# Nanobody design review: a Planctomycetia WYL domain protein

The target was a WYL domain-containing protein from Planctomycetia, possibly a single domain of a longer chain.

Target sequence: MRQLIQRAIRQSDDLVLVFDYQDSKGAVTRRVVSAVRFLAADRFLALCLSREEPRQFYLARCQNMRLDWANNFVMPVPMAG

Starting nanobody: QVQLQESGGGLVQAGGSLRLSCAASGRTFSIHIMGWYRQAPGKEREFVATIARPGLTAYADSVKGRFTISRDNAKNTVYLQMNSLKPEDTAVYYCAAITASTSYSGTTMRDLYDYWGQGTQVTVSS

Computed backbone of the complex, before any changes:
Amino acid sequence: MRQLIQRAIRQSDDLVLVFDYQDSKGAVTRRVVSAVRFLAADRFLALCLSREEPRQFYLARCQNMRLDWANNFVMPVPMAG
Amino acid sequence: QVQLQESGGGLVQAGGSLRLSCAASGRTFSIHIMGWYRQAPGKEREFVATIARPGLTAYADSVKGRFTISRDNAKNTVYLQMNSLKPEDTAVYYCAAITASTSYSGTTMRDLYDYWGQGTQVTVSS
């Protein structure tokens, strides 16, 4: 898991993380995030595809984590002149 | 090491539009997230919109459908297109940035943003 997050940070122009996240109330939802940095050994900062500002995610609450191409979830950046 | 400069603020009538820009300079290659926050007199600074390098965005509920954030990574510039402006949108708008790192940053959730701009005033008259 930690290596996937590191790769997503290093290749943030191209890669996002997809995982199932269990909130503090036990609800599990699918998340698509752009990973930014580790905040501590047990958590990282990311921007989730949704309405919320950047937030922390605890590694222990993430399941089924994989890398995916950012282009599958956002429009490609147009070629600038 | 990174400087943020906002522009495009001003006075506009309700229902009007403005486009804010925030240009980043200095050591910009590490910038991952850029965003907009605003502060009205007597109120706490509040989230408006953010964008990450690959183009993922997030918006406050109060601006969804009216504001659009966009980013030109080649120019290290973020834009906020503000449509259907209301008097309640009157505030100083601040640009902010978060840098990426694979190391522990020691950053708390309170101090997430590494850099802030000076702010640009947006005034929406009724």

The site covered the target's strands around S34–A40 and L45–L47, the helix bearing I9 and D13, and the loop through P54. The nanobody's CDR1 sat over target V36, CDR2 reached from target D13 to E52, and CDR3 ran alongside target R37 and F38. Numbering is sequential along each chain and follows no antibody scheme.

All structures and binding outcomes here were computed, and none was measured. Each candidate was built on, and compared with, the best design so far, called the template.

## CDR2 and the strand around target R37

The first candidate combined A52S, G55D and Y104F, and it ranked lower. Binder A52 had rested on target L47, G55 near target V74, and Y104 against target F38, A40 and A41. No reliable pose emerged, so a penalty for polarity beside hydrophobic residues was only a possibility.

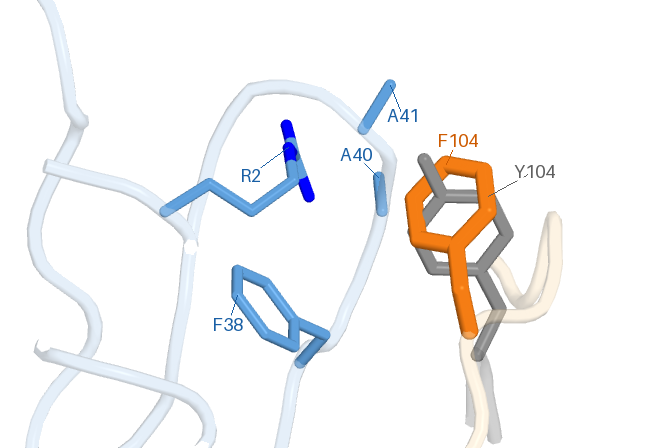
Y104F beside target F38, A40 and A41, with the old side chain gray, the new one orange and target residues blue. The close-ups each come from a single predicted structure, whose polar contacts are dashed; only those that persist from model to model count as bonds in the text.

With H32N, T99R and T107V, predicted binding was stronger. The smaller binder N32 kept the hydrogen bond to target A35's backbone but gave up that to S34. Binder R99 retained a backbone bond to target R37, V107 lost threonine's bond to it, and I98 gained packing on target V36. Closer packing may have outweighed the lost bonds, though no swap was isolated. This became the template.

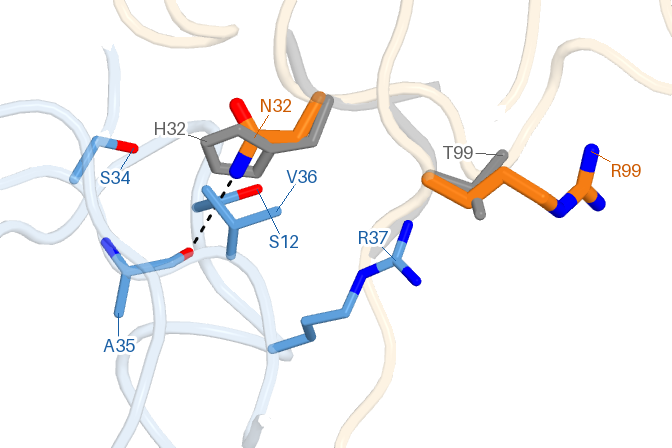
H32N and T99R near target S12 and S34–R37.

R53H with S105N came out behind in the prediction. Binder H53 still touched target D13 but lacked arginine's salt bridge, a plausible cost since histidine is mostly neutral. Binder position 105 made only glancing contact either way.

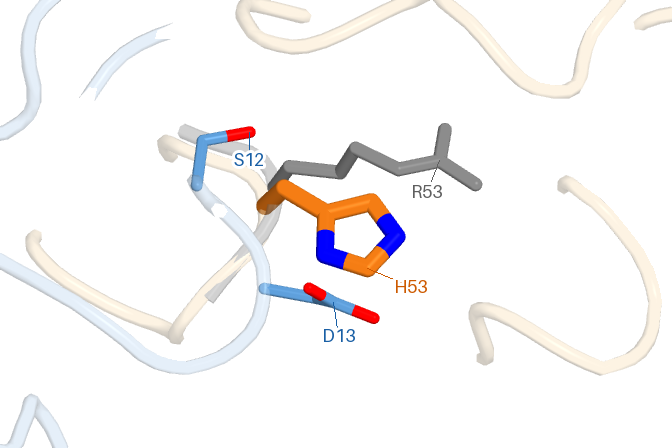
R53H beside target S12 and D13.

After Y59E, Y113M and D114Q, predicted affinity fell sharply, and the complex could not be modelled reliably. The tyrosines had only grazed the target, whereas binder D114 had paired with target R37. Losing that charge was the likeliest cause.

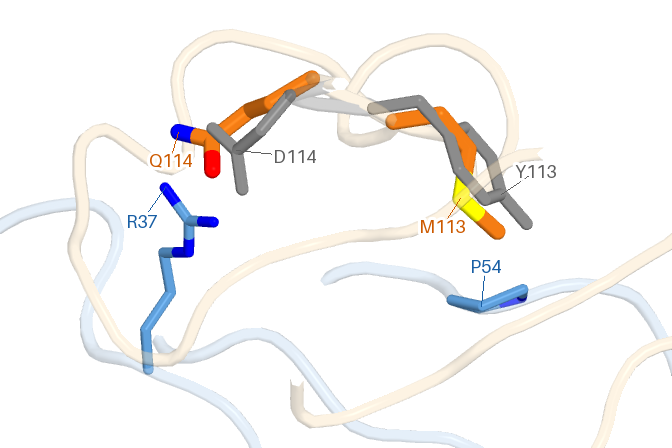
D114Q and Y113M overlaid on the template's pose, near target R37 and P54.

The candidate carrying T50Q, R53N and G55S ranked far lower and had no dependable pose. Binder T50 had packed on target L47, and G55 had skirted target V74. Larger side chains may have crowded these spots, while neutral N53 could not replace the salt bridge to target D13.

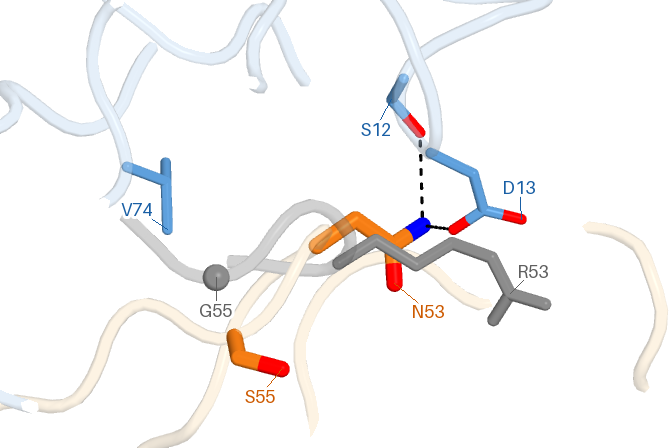
R53N and G55S near target S12, D13 and V74.

## The patch around target V36 and L47, and its rim

I33L with G106D was predicted to bind more weakly. Binder L33 kept isoleucine's partners, target V36, L47 and P54, while D106 brushed target L39 and A40 without finding a positive partner. Backbone bonding shifted too, gained at target F38 and lost at R37. The unpaired acid may have been the liability.

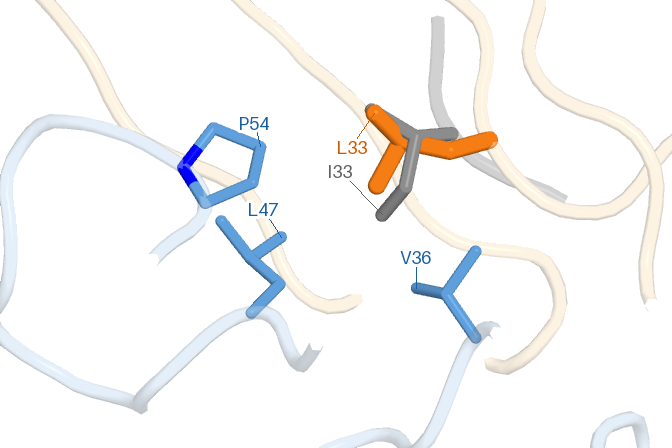
I33L against target V36, L47 and P54.

P54H, T102N and Y104V together left predicted binding much weaker. Binder H54 gained a hydrogen bond to target S34, but N102 lost target R10, and V104 kept only target A40 of tyrosine's partners. Thinner packing probably counted for more than the new bonds, including those along CDR3's backbone.

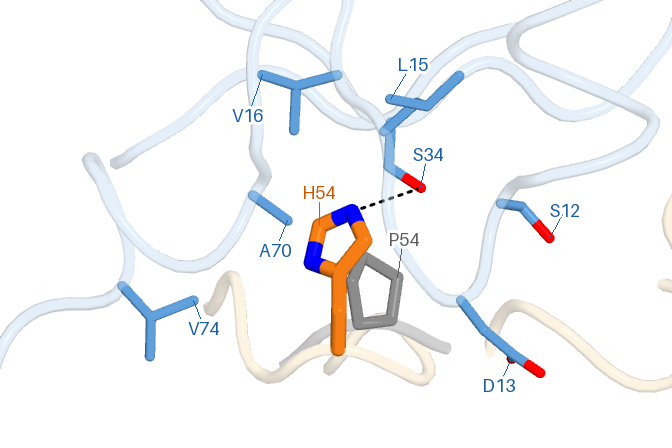
P54H among target S12, D13, V16, S34 and A70.

I33L and G106D, now joined by L56I, ranked lower. Binder L56 had spread across target V16, V32–S34, L49 and V74, whereas the β-branched isoleucine reached only target L47 and L49. The other swaps had already fallen behind without it, so its own cost was unclear.

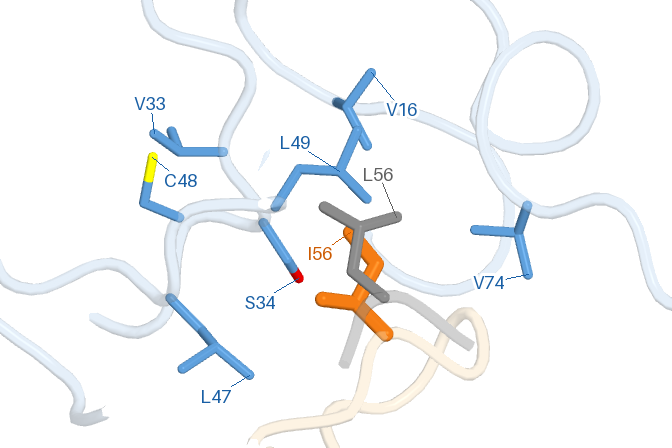
L56I near target V16, V33, L47, L49 and V74.

With A58R and R99K, predicted affinity fell. Where alanine had made light contact, binder R58 bonded to the backbone of target C48, L49 and R51. However, binder K99 lost the backbone bond to target R37, and binder D61 came close to the like-charged target E52. Accommodating the long arginine may have disturbed its neighbours.

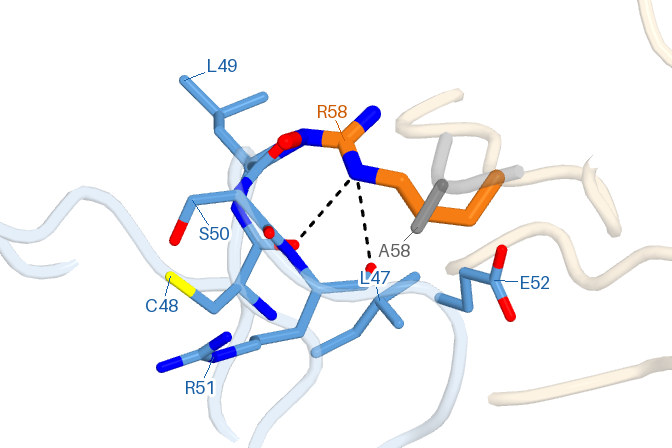
A58R along target L47–E52.

A52F, R99S and V107N came out far behind, with no trustworthy predicted pose. Binder A52 had fitted against target L47, where a phenyl ring may have lacked room. The swaps at binder 99 and 107, both beside target R37, could also have contributed.

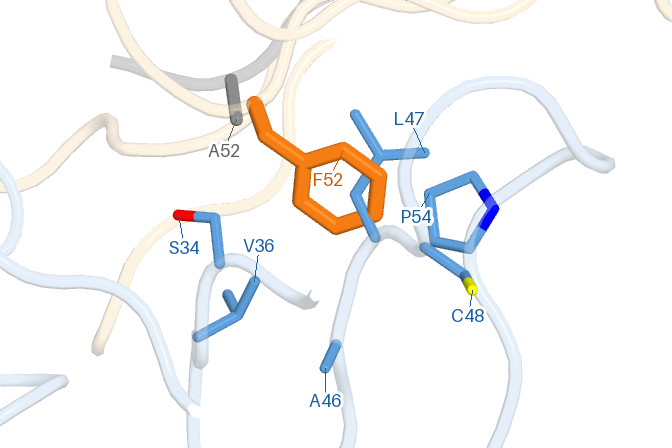
A52F overlaid on the template's pose, near target S34, V36 and L47.

The combination of T57D, S101I and Y104R was predicted to bind much more weakly. Binder T57 and S101 had made backbone bonds to target S50 and V36, respectively, and Y104 had covered target F38, A40 and A41. The binder's placement became uncertain, leaving the cause unresolved.

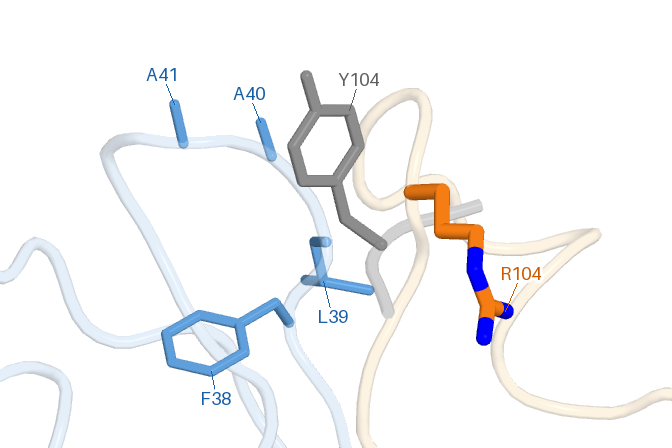
Y104R overlaid on the template's pose, beside target F38–A41.

I33V plus R99D ranked lower. The shorter binder V33 lost target L47 and scarcely reached V36 and P54, while D99 kept the backbone bond to target R37. Bonds to the backbone of target A35 and V36 also disappeared, consistent with an underfilled patch loosening its surroundings.

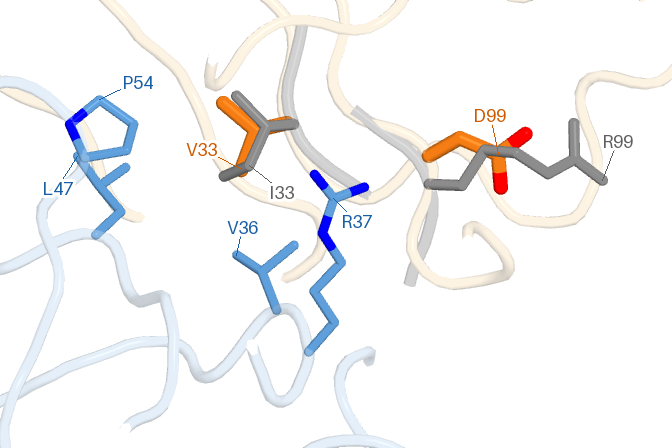
I33V and R99D near target V36, R37, L47 and P54.

For P54N with Y104P, predicted binding was weaker. Binder N54 traded packing on target S12 and S34 for bonds to the backbone of target S12 and L15. Binder P104 held target F38 and A40 but lost A41. Either swap could have been responsible.

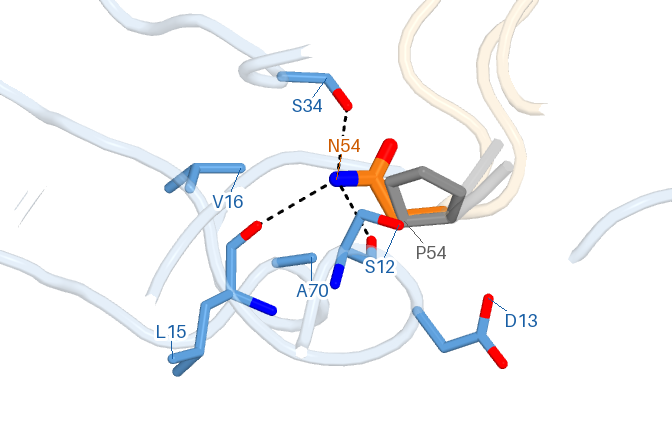
P54N among target S12, D13, L15 and A70.

## CDR3 and the neighbouring loops

I33L, G106D and L112A came out ahead in the prediction. Binder L112 had packed on target L45 and P54, whereas alanine made only light contact. Binder D106 now formed a salt bridge with target R43, L33 touched target V36 and P54, and N32 bonded to target I9, S12 and V36 instead of A35.

Only L112A separated this candidate from the earlier I33L and G106D pair, so it made the difference in that background. Removing bulk probably let CDR3 settle where the aspartate could reach a partner. All three swaps entered the template.

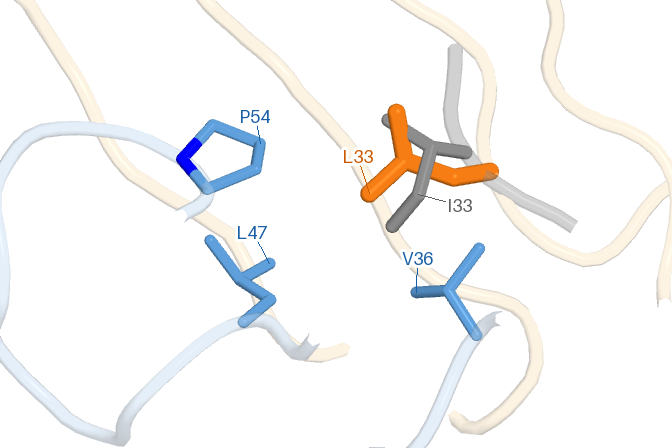
I33L beside target V36, L47 and P54.

With G55V and A100Y, predicted affinity fell steeply. Binder Y100 packed on target I9, which alanine had only grazed, but binder N32 lost its bond to that residue. Binder V55 stayed marginal to target V74. The ring may have displaced CDR1, or CDR2 may have needed glycine's flexibility.

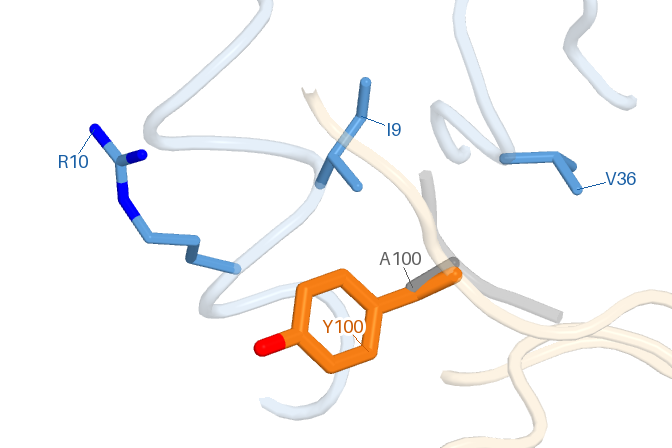
A100Y near target I9, R10 and V36.

S101N with Y104P was predicted to bind more tightly. Binder N101 kept serine's packing on target R37 and backbone bond to F38. Binder P104 retained target A40 and A41 but lost Q6 and F38, while A112 gained a backbone bond to target R37. Contacts alone did not explain the gain. Proline may have stiffened the loop usefully in this setting, though it had ranked lower alongside P54N. Both swaps were carried forward.

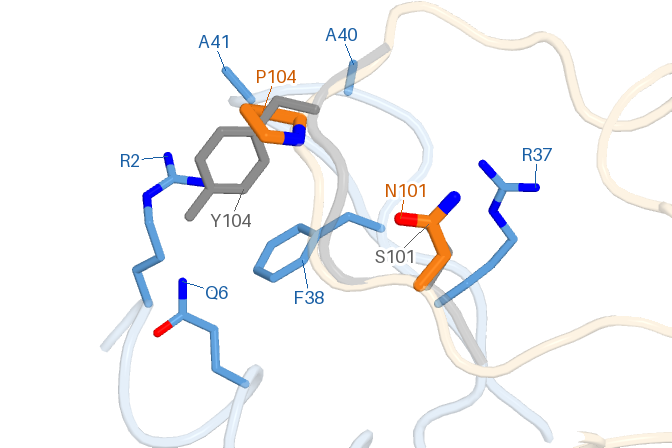
Y104P and S101N near target Q6, R37, F38, A40 and A41.

L33Y and R53E ranked far lower, yielding no credible pose. Glutamate put a negative charge where binder R53 had paired with target D13, and tyrosine may have overfilled leucine's place against target V36 and P54.

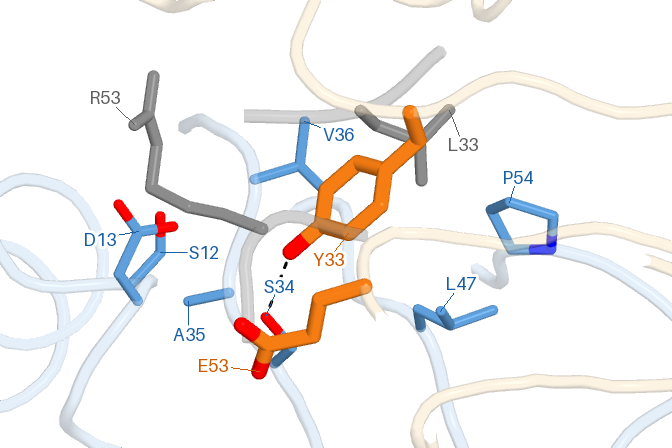
L33Y and R53E near target D13, V36, L47 and P54.

After N101L and D111Y, predicted binding was much weaker. Binder L101 preserved asparagine's contacts, and Y111 merely brushed target R37 from a position previously without steady contact. The bridge between binder D106 and target R43 vanished, suggesting an indirect change in loop shape.

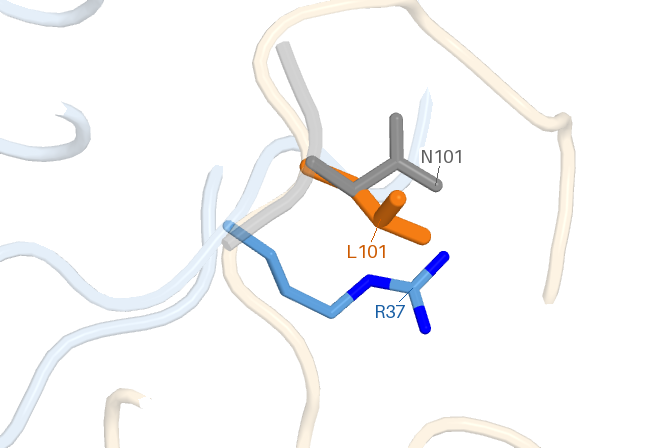
N101L beside target R37.

A52R, Y113M and D114G came out far behind in the prediction, without a reliable pose. Arginine added bulk and charge where binder A52 had met target L47, and glycine removed the salt bridge to target R37. Binder Y113 had been peripheral, but Y113M accompanied both D114 swaps, so their effects could not be separated.

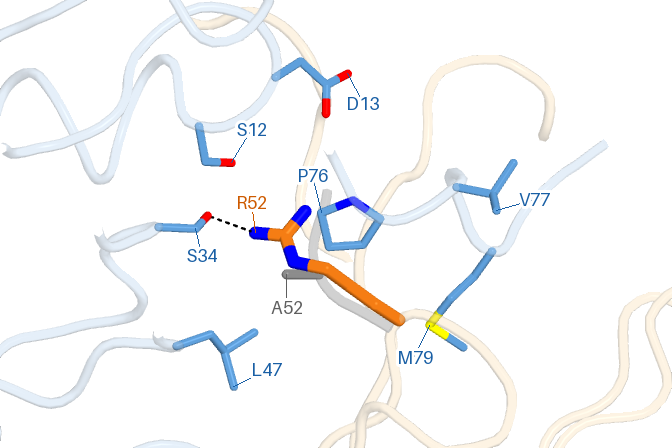
A52R near target S12, D13, S34 and L47.

## The interface as a whole

The best design was the candidate that added S101N and Y104P to the retained H32N, I33L, T99R, G106D, T107V and L112A. It ranked far higher than the start, and its interface was predicted with confidence.

Final nanobody: QVQLQESGGGLVQAGGSLRLSCAASGRTFSINLMGWYRQAPGKEREFVATIARPGLTAYADSVKGRFTISRDNAKNTVYLQMNSLKPEDTAVYYCAAIRANTSPSDVTMRDAYDYWGQGTQVTVSS

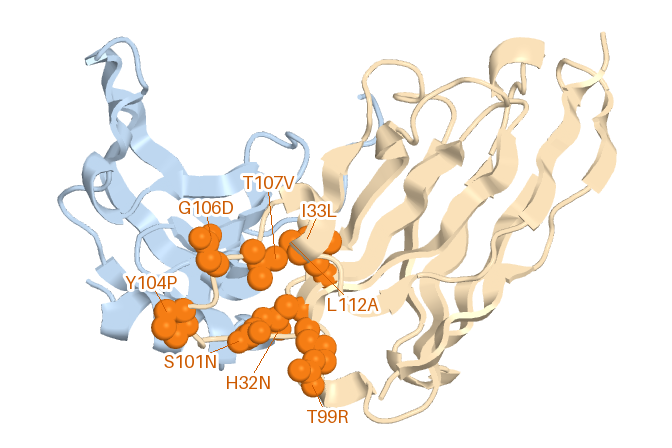
The final complex, with the target pale blue, the binder pale orange and side chains that differ from the start as orange spheres.

The predictions favored complementary charges around a hydrophobic centre: binder R53 with target D13, D114 with target R37, and D106 with target R43 when accompanied by a small residue at 112. Over target V36, L47, L49 and P54, they favored isoleucine or leucine at binder 33, alanine at 52 and leucine at 56. Binder N32 supplied hydrogen bonds from a compact polar side chain, while N101 and V107 paired backbone to backbone with target F38 and L39, on either side of P104.

Candidates ranked lower when they removed the charge at binder 53 or 114, enlarged 52, 55 or 100, replaced proline at 54, or put valine or tyrosine at 33. Those swaps all came with others, so each is a provisional warning. Overall, the predictions favored preserving packing and charge pairs over adding hydrogen bonds at their expense.